A tyrosine in a loop of the target, an SAF domain-containing protein from Alphaproteobacteria, is the landmark of the site considered here. The binder is a helical miniprotein of 85 residues.

Target sequence: MPLVEPAFILIHPLDNVLVCCRHCEPGLAVQIDGVCETLREPIGVGHKIARRPLAPGESVVKYGAPIGSVTVAVPTGGHVHGHNMRSDYLDSHTRQTANLREETQ

Starting binder: SDNADELESLLERLKTANEKEVKKIARELRRVERRIARESPMKRRVVRSARANFLKQARENGYDLRDVVFMLLVALILFLKNIYS

Modelled complex:
Amino acid sequence: MPLVEPAFILIHPLDNVLVCCRHCEPGLAVQIDGVCETLREPIGVGHKIARRPLAPGESVVKYGAPIGSVTVAVPTGGHVHGHNMRSDYLDSHTRQTANLREETQ
Amino acid sequence: SDNADELESLLERLKTANEKEVKKIARELRRVERRIARESPMKRRVVRSARANFLKQARENGYDLRDVVFMLLVALILFLKNIYS
Repeated sequence: MPLVEPAFILIHPLDNVLVCCRHCEPGLAVQIDGVCETLREPIGVGHKIARRPLAPGESVVKYGAPIGSVTVAVPTGGHVHGHNMRSDYLDSHTRQTANLREETQ
Repeated sequence: SDNADELESLLERLKTANEKEVKKIARELRRVERRIARESPMKRRVVRSARANFLKQARENGYDLRDVVFMLLVALILFLKNIYS
């Protein structure tokens, strides 16, 4: 079949991160919005990489909802995880779906 | 959760599935999707949005049914097990 199981998926069109589907080693080439990027570090299943450059303080959006913010600049394809992200999962991921412009039923 | 366990079982079956088995797995996945969607409005939005997004990607990139089923299974398993990581 033409598509092999992708290493990273975009779960929601508003997300600014992609989600890792299988363990990836540094040096793996990935396509992010049509641009080829090379992973700089190992990325574990369920971890995130930046879909585009993220500025310090910028919200991380996953599943269409803000789940935290990055604490430093992260380049496209960069690992977004506990070392460079504050999580706000306890307070906001269910309440803060407001960044989804709601048109679905 | 029971839904996450069921989705993991479907993903394992997908690994060796022929075209007929992929269609069966797709039908079972839809059943689990509907069950998840009934649990809350937030879960309903996630399920519907993921499906719409992967179908759009499939149309744009020529992905087949197996690819869509794979992406949905992975996305929903990760959602159910790890909402905020």

All structures and effects are computed rather than measured, with each outcome resting on how a structure prediction rates the interface. Every trial alters the template, meaning the best design so far, and is compared with it.

What does Ser49→Asn do in the binder's third helix? It is predicted to impair binding, so serine stays. The change trades a small hydroxyl for a longer amide, but neither version is placed reliably on the target, so contacts cannot explain the loss.

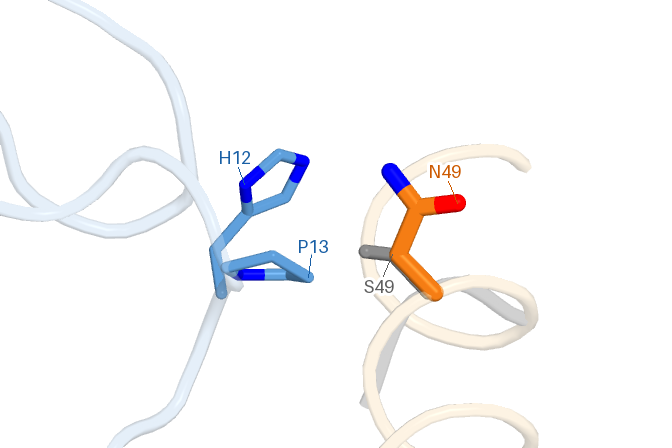
Ser49→Asn near target His12 and Pro13, with the old side chain gray, the new one orange and target residues blue. In every panel, a dashed line is a polar contact in that particular model; the text goes by what most predictions agree on, which may be fewer bonds.

How does Ser85→Ala, at the binder's C-terminus, fare? It scores level with the template and is not kept. With or without this hydroxyl, the binder's position remains uncertain.

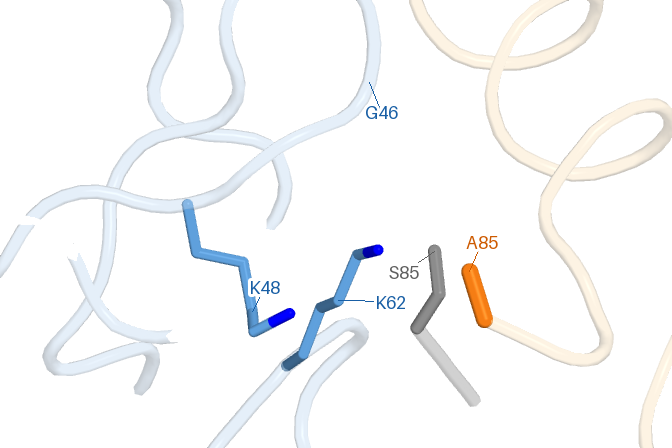
Ser85→Ala with target Gly46, Lys48 and Lys62.

What follows from Phe54→Glu/Ile83→Val, in helix 3 and the tail loop? Predicted binding is weaker, and the pair is dropped. An aromatic ring becomes an acid while an aliphatic side chain shortens. Neither complex is dependable, and the two effects cannot be separated.

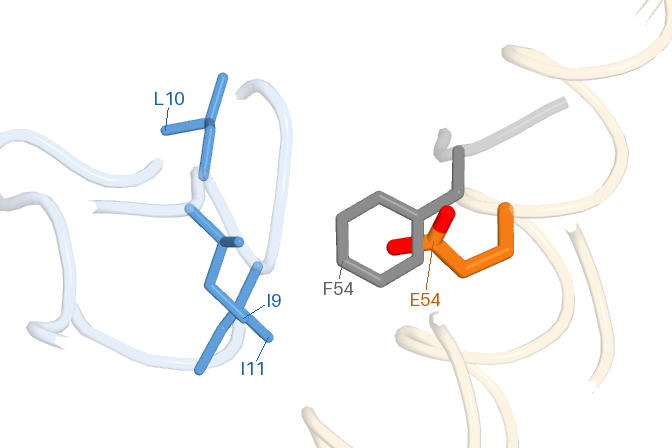
Phe54→Glu with target Ile9, Leu10 and Ile11.

What about Met71→Leu/Tyr84→Val, in helix 4 and the tail? This variant scores below the template and is set aside. Both new side chains are branched and nonpolar, but without a settled binding mode the cause stays open.

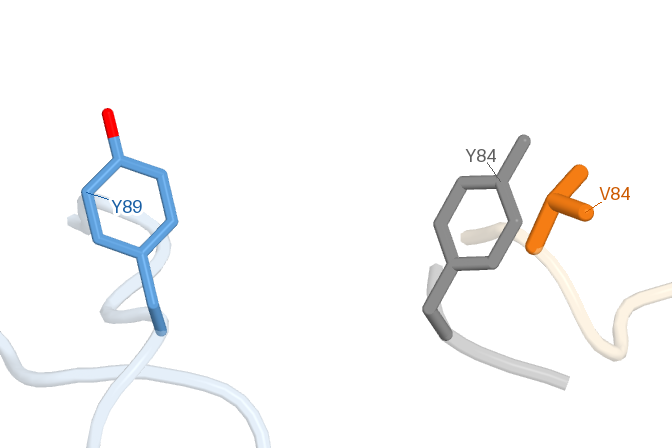
Tyr84→Val with target Tyr89.

How does the binder respond to Met42→His/Phe79→Gln, in helices 3 and 4? It is predicted to bind more weakly, so the template stands. Both positions become more polar, though there are no trustworthy contacts to show whether that matters.

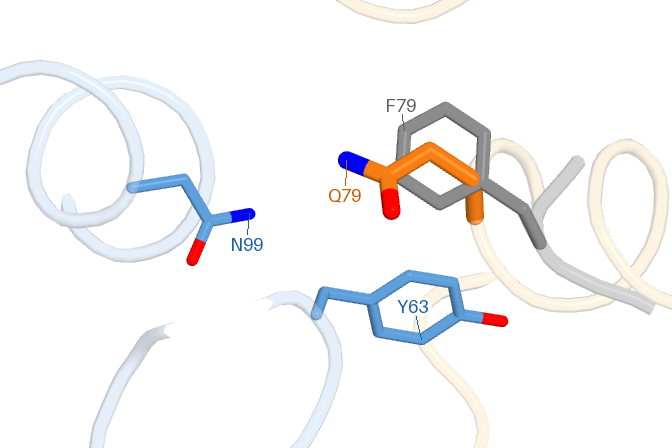
Phe79→Gln with target Tyr63 and Asn99.

What is the effect of Ile83→Gln in the tail? Predicted binding is essentially unchanged, and isoleucine remains. Swapping a hydrocarbon for an amide leaves the docking as uncertain as before.

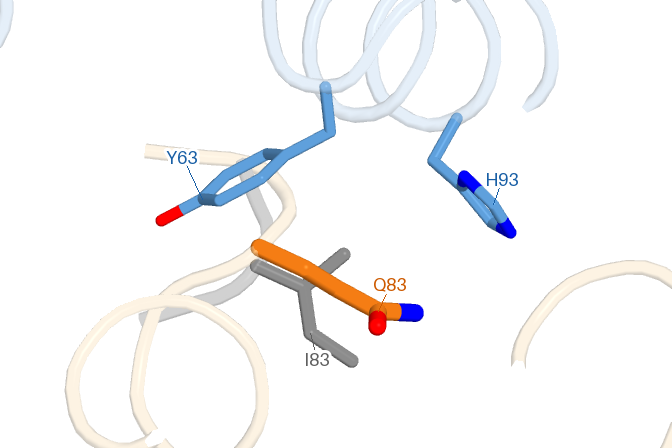
Ile83→Gln with target Tyr63 and His93.

Where does Val74→Leu, in helix 4, rank? It scores below the template and is discarded. Leucine is bulkier, but neither version docks clearly enough to show whether crowding is responsible.

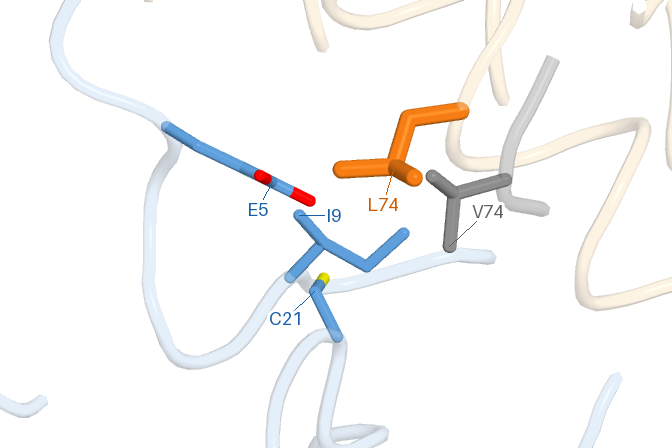
Val74→Leu with target Glu5, Ile9 and Cys21.

What does Asp67→Ala do in the same helix? It is predicted to improve binding greatly, and this variant becomes the template. The binder now takes a well-defined position on the target, yet Ala67 makes no lasting contact there. The benefit may be indirect: alanine favors a helix more than aspartate does, and removing a charge may help the neighboring nonpolar surface settle against the target.

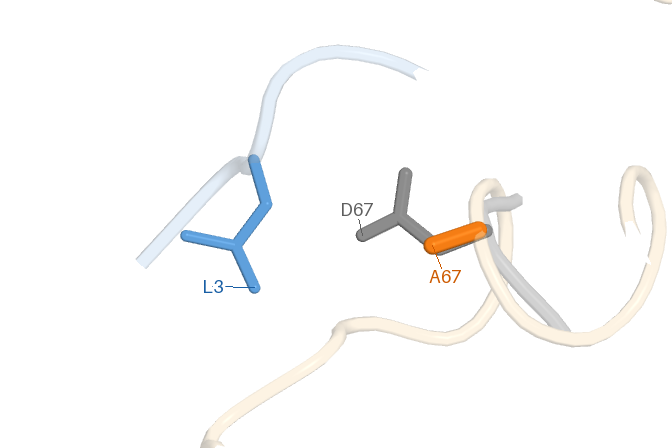
Asp67→Ala with target Leu3.

How does Arg45→Lys, in helix 3, compare? It scores about the same, so arginine stays. The positive charge is preserved, and neither side chain engages the target consistently.

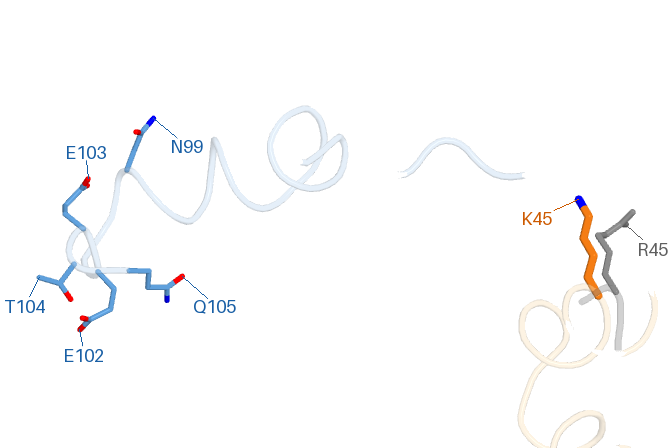
Arg45→Lys with target Asn99, Glu102, Glu103, Thr104 and Gln105.

What comes of Asp64→Ser, in the loop before helix 4? Predicted binding is stronger, and serine is carried forward. The aspartate only grazes target Leu3, and serine has no regular partner, so no new contact accounts for the gain. A small, neutral side chain may simply be easier to accommodate near that leucine.

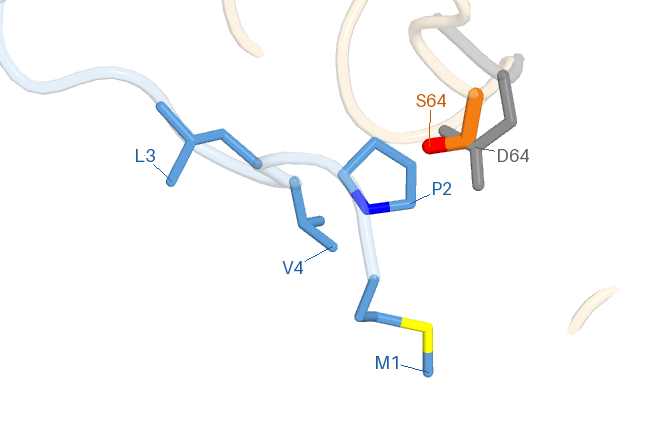
Asp64→Ser with target Met1, Pro2, Leu3 and Val4.

What happens with Phe70→Ile in helix 4? The variant is predicted to bind far more weakly and is rejected. The phenylalanine rests against target Glu5, Pro6 and Cys21, whereas with isoleucine the binder loses its defined placement. A broad, flat ring probably covers this patch in a way that a shorter, branched chain cannot.

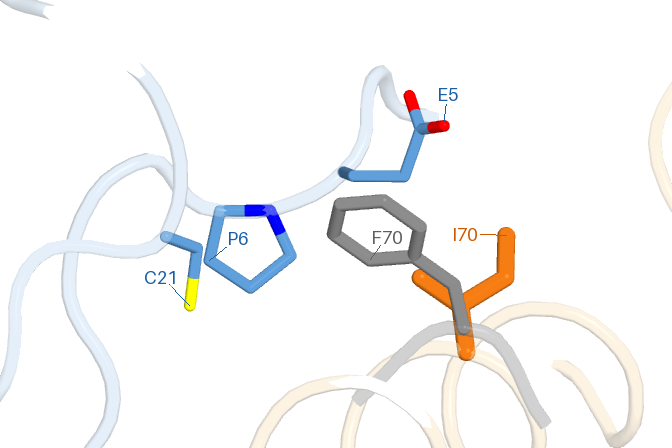
Phe70→Ile with target Glu5, Pro6 and Cys21.

And Phe54→Tyr, in helix 3? It scores far below the template, so phenylalanine stays. The original ring nestles against target Ile9 and Ile11, while the tyrosine variant yields no reliable complex. The only addition is a hydroxyl, which suggests that this greasy patch accepts a polar group, or the extra length, poorly.

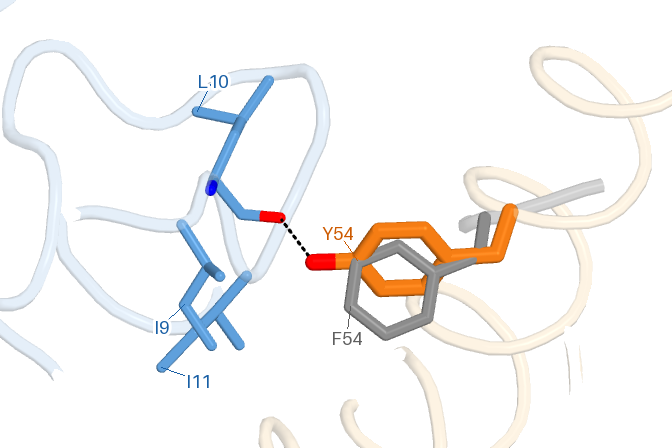
Phe54→Tyr with target Ile9, Leu10 and Ile11.

How does Asn61→Lys fare, toward the end of helix 3? It is predicted to improve binding and joins the template. Neither residue holds a contact with the target, so the interface offers no explanation. Lysine's greater helix propensity or its positive charge could contribute.

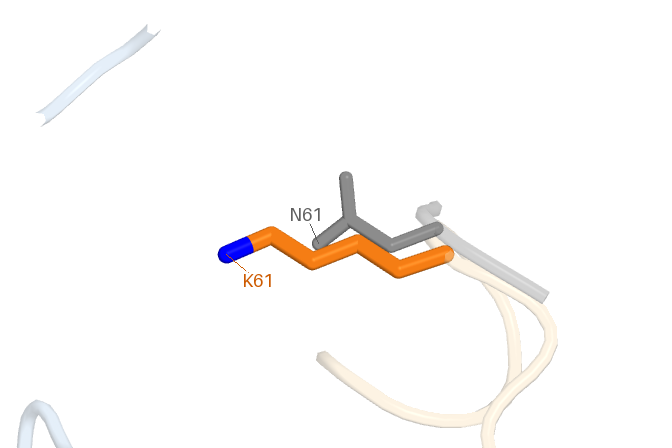
Asn61→Lys, with no target residue near enough to be drawn.

What follows from Ser49→Asp/Ile83→Pro, in helix 3 and the tail? The variant is predicted to bind more tightly, and both changes are kept. Where serine only brushes target His12, aspartate lies against it and forms a hydrogen bond, a natural pairing of carboxylate and imidazole. Asparagine scored worse here earlier, so charge may matter, although that trial used a different template.

In the tail, the backbone hydrogen bond from Ile83 to target Lys62 gives way to light contact of proline with target Lys62, Tyr63 and Ile67. The backbone of binder Ser85 now bonds to Lys62 instead, perhaps because proline redirects the chain. Neither change is tested alone, so the credit belongs to the pair.

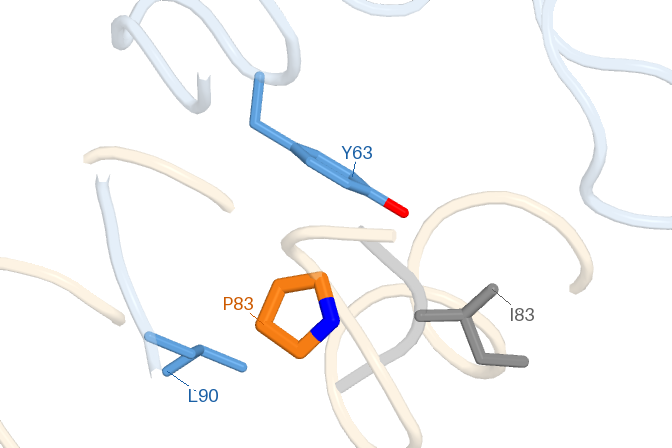
Ile83→Pro with target Tyr63 and Leu90, the old binder overlaid on the new pose.

What is the effect of Phe54→Asp in helix 3? Predicted binding is weaker, and the template is retained. Phenylalanine lies across target Ile9, Leu10 and Ile11, whereas aspartate finds no stable partner. Elsewhere, binder Ser64 gains hydrogen bonding to the backbone of target Leu3, and binder Ala67 meets target Val4, but these gains apparently fall short. Every replacement tried at position 54 adds polarity, consistent with a patch that prefers hydrocarbon.

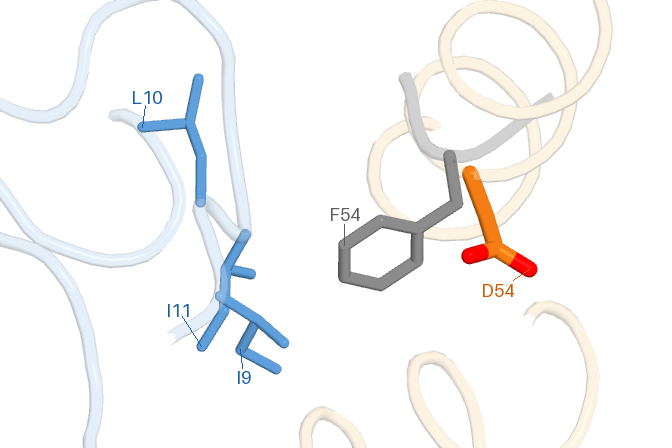
Phe54→Asp with target Ile9, Leu10 and Ile11.

Where does Phe79→Leu, in helix 4, rank? It is about even with the template and is not adopted. Both residues press against target Tyr63 and hydrogen-bond to it through their backbone, so an aromatic ring seems optional here.

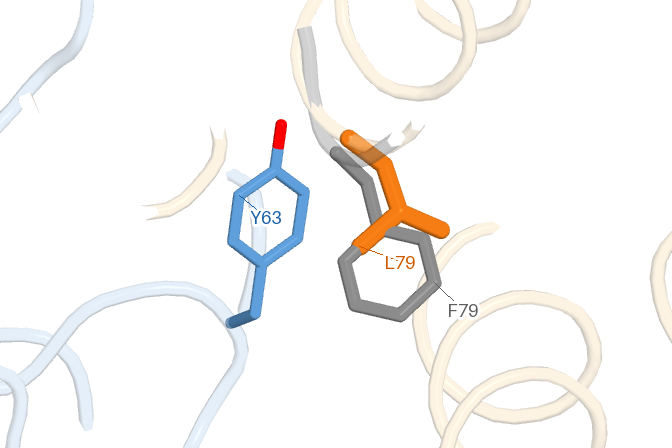
Phe79→Leu with target Tyr63.

What does Tyr84→Asp do in the tail? Predicted binding hardly moves, and tyrosine stays. Both residues lean on target Ile67 despite their very different chemistry, suggesting that this contact asks little of the side chain.

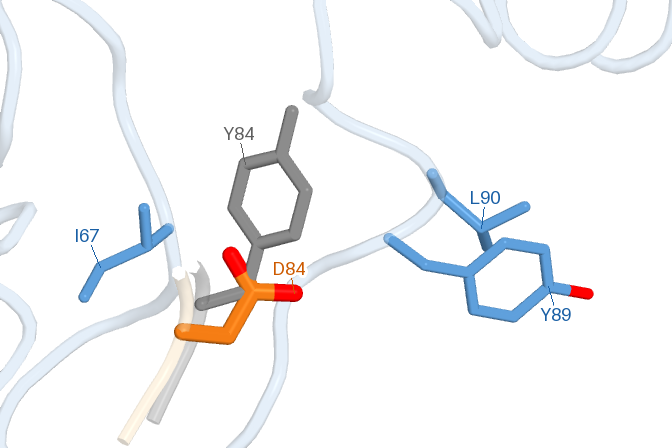
Tyr84→Asp with target Ile67, Tyr89 and Leu90.

The best design overall carries Ser49→Asp/Asn61→Lys/Asp64→Ser/Asp67→Ala/Ile83→Pro. It scores far above the starting binder, and its interface is predicted with confidence.

Final binder: SDNADELESLLERLKTANEKEVKKIARELRRVERRIARESPMKRRVVRDARANFLKQAREKGYSLRAVVFMLLVALILFLKNPYS

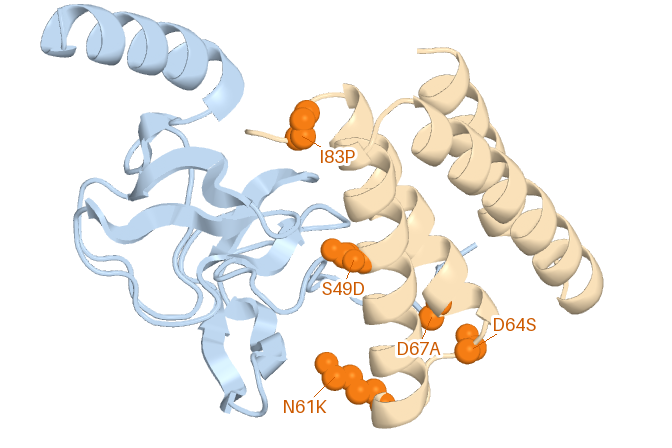
The whole final complex, with the target pale blue, the binder pale orange and side chains that differ from the start as orange spheres.

For this target, the predictions favor a nonpolar face built from binder helices 3 and 4. Phenylalanine is preferred at position 54, against target Ile9, Leu10 and Ile11, and at position 70, against target Glu5, Pro6 and Cys21. Binder Met71, Val74 and Ala75 extend the packing over the same region, and Leu78 covers target Gly46. Target Tyr63 is met by binder Val46 and by position 79, where phenylalanine and leucine serve about equally.

Around this core, the modelled interface uses polar groups. Binder Asp49, favored together with Pro83, bonds to target His12. Binder Asn53 and Gln57, both untested, bond to the target backbone around Leu10, and the backbone of binder Ser85 reaches target Lys48 and Lys62. Outside the main contacts, the predictions prefer small, neutral residues at binder positions 64 and 67 and lysine at 61. They argue against aspartate at 64 or 67, isoleucine in place of the ring at 70, and polar or charged groups at 54.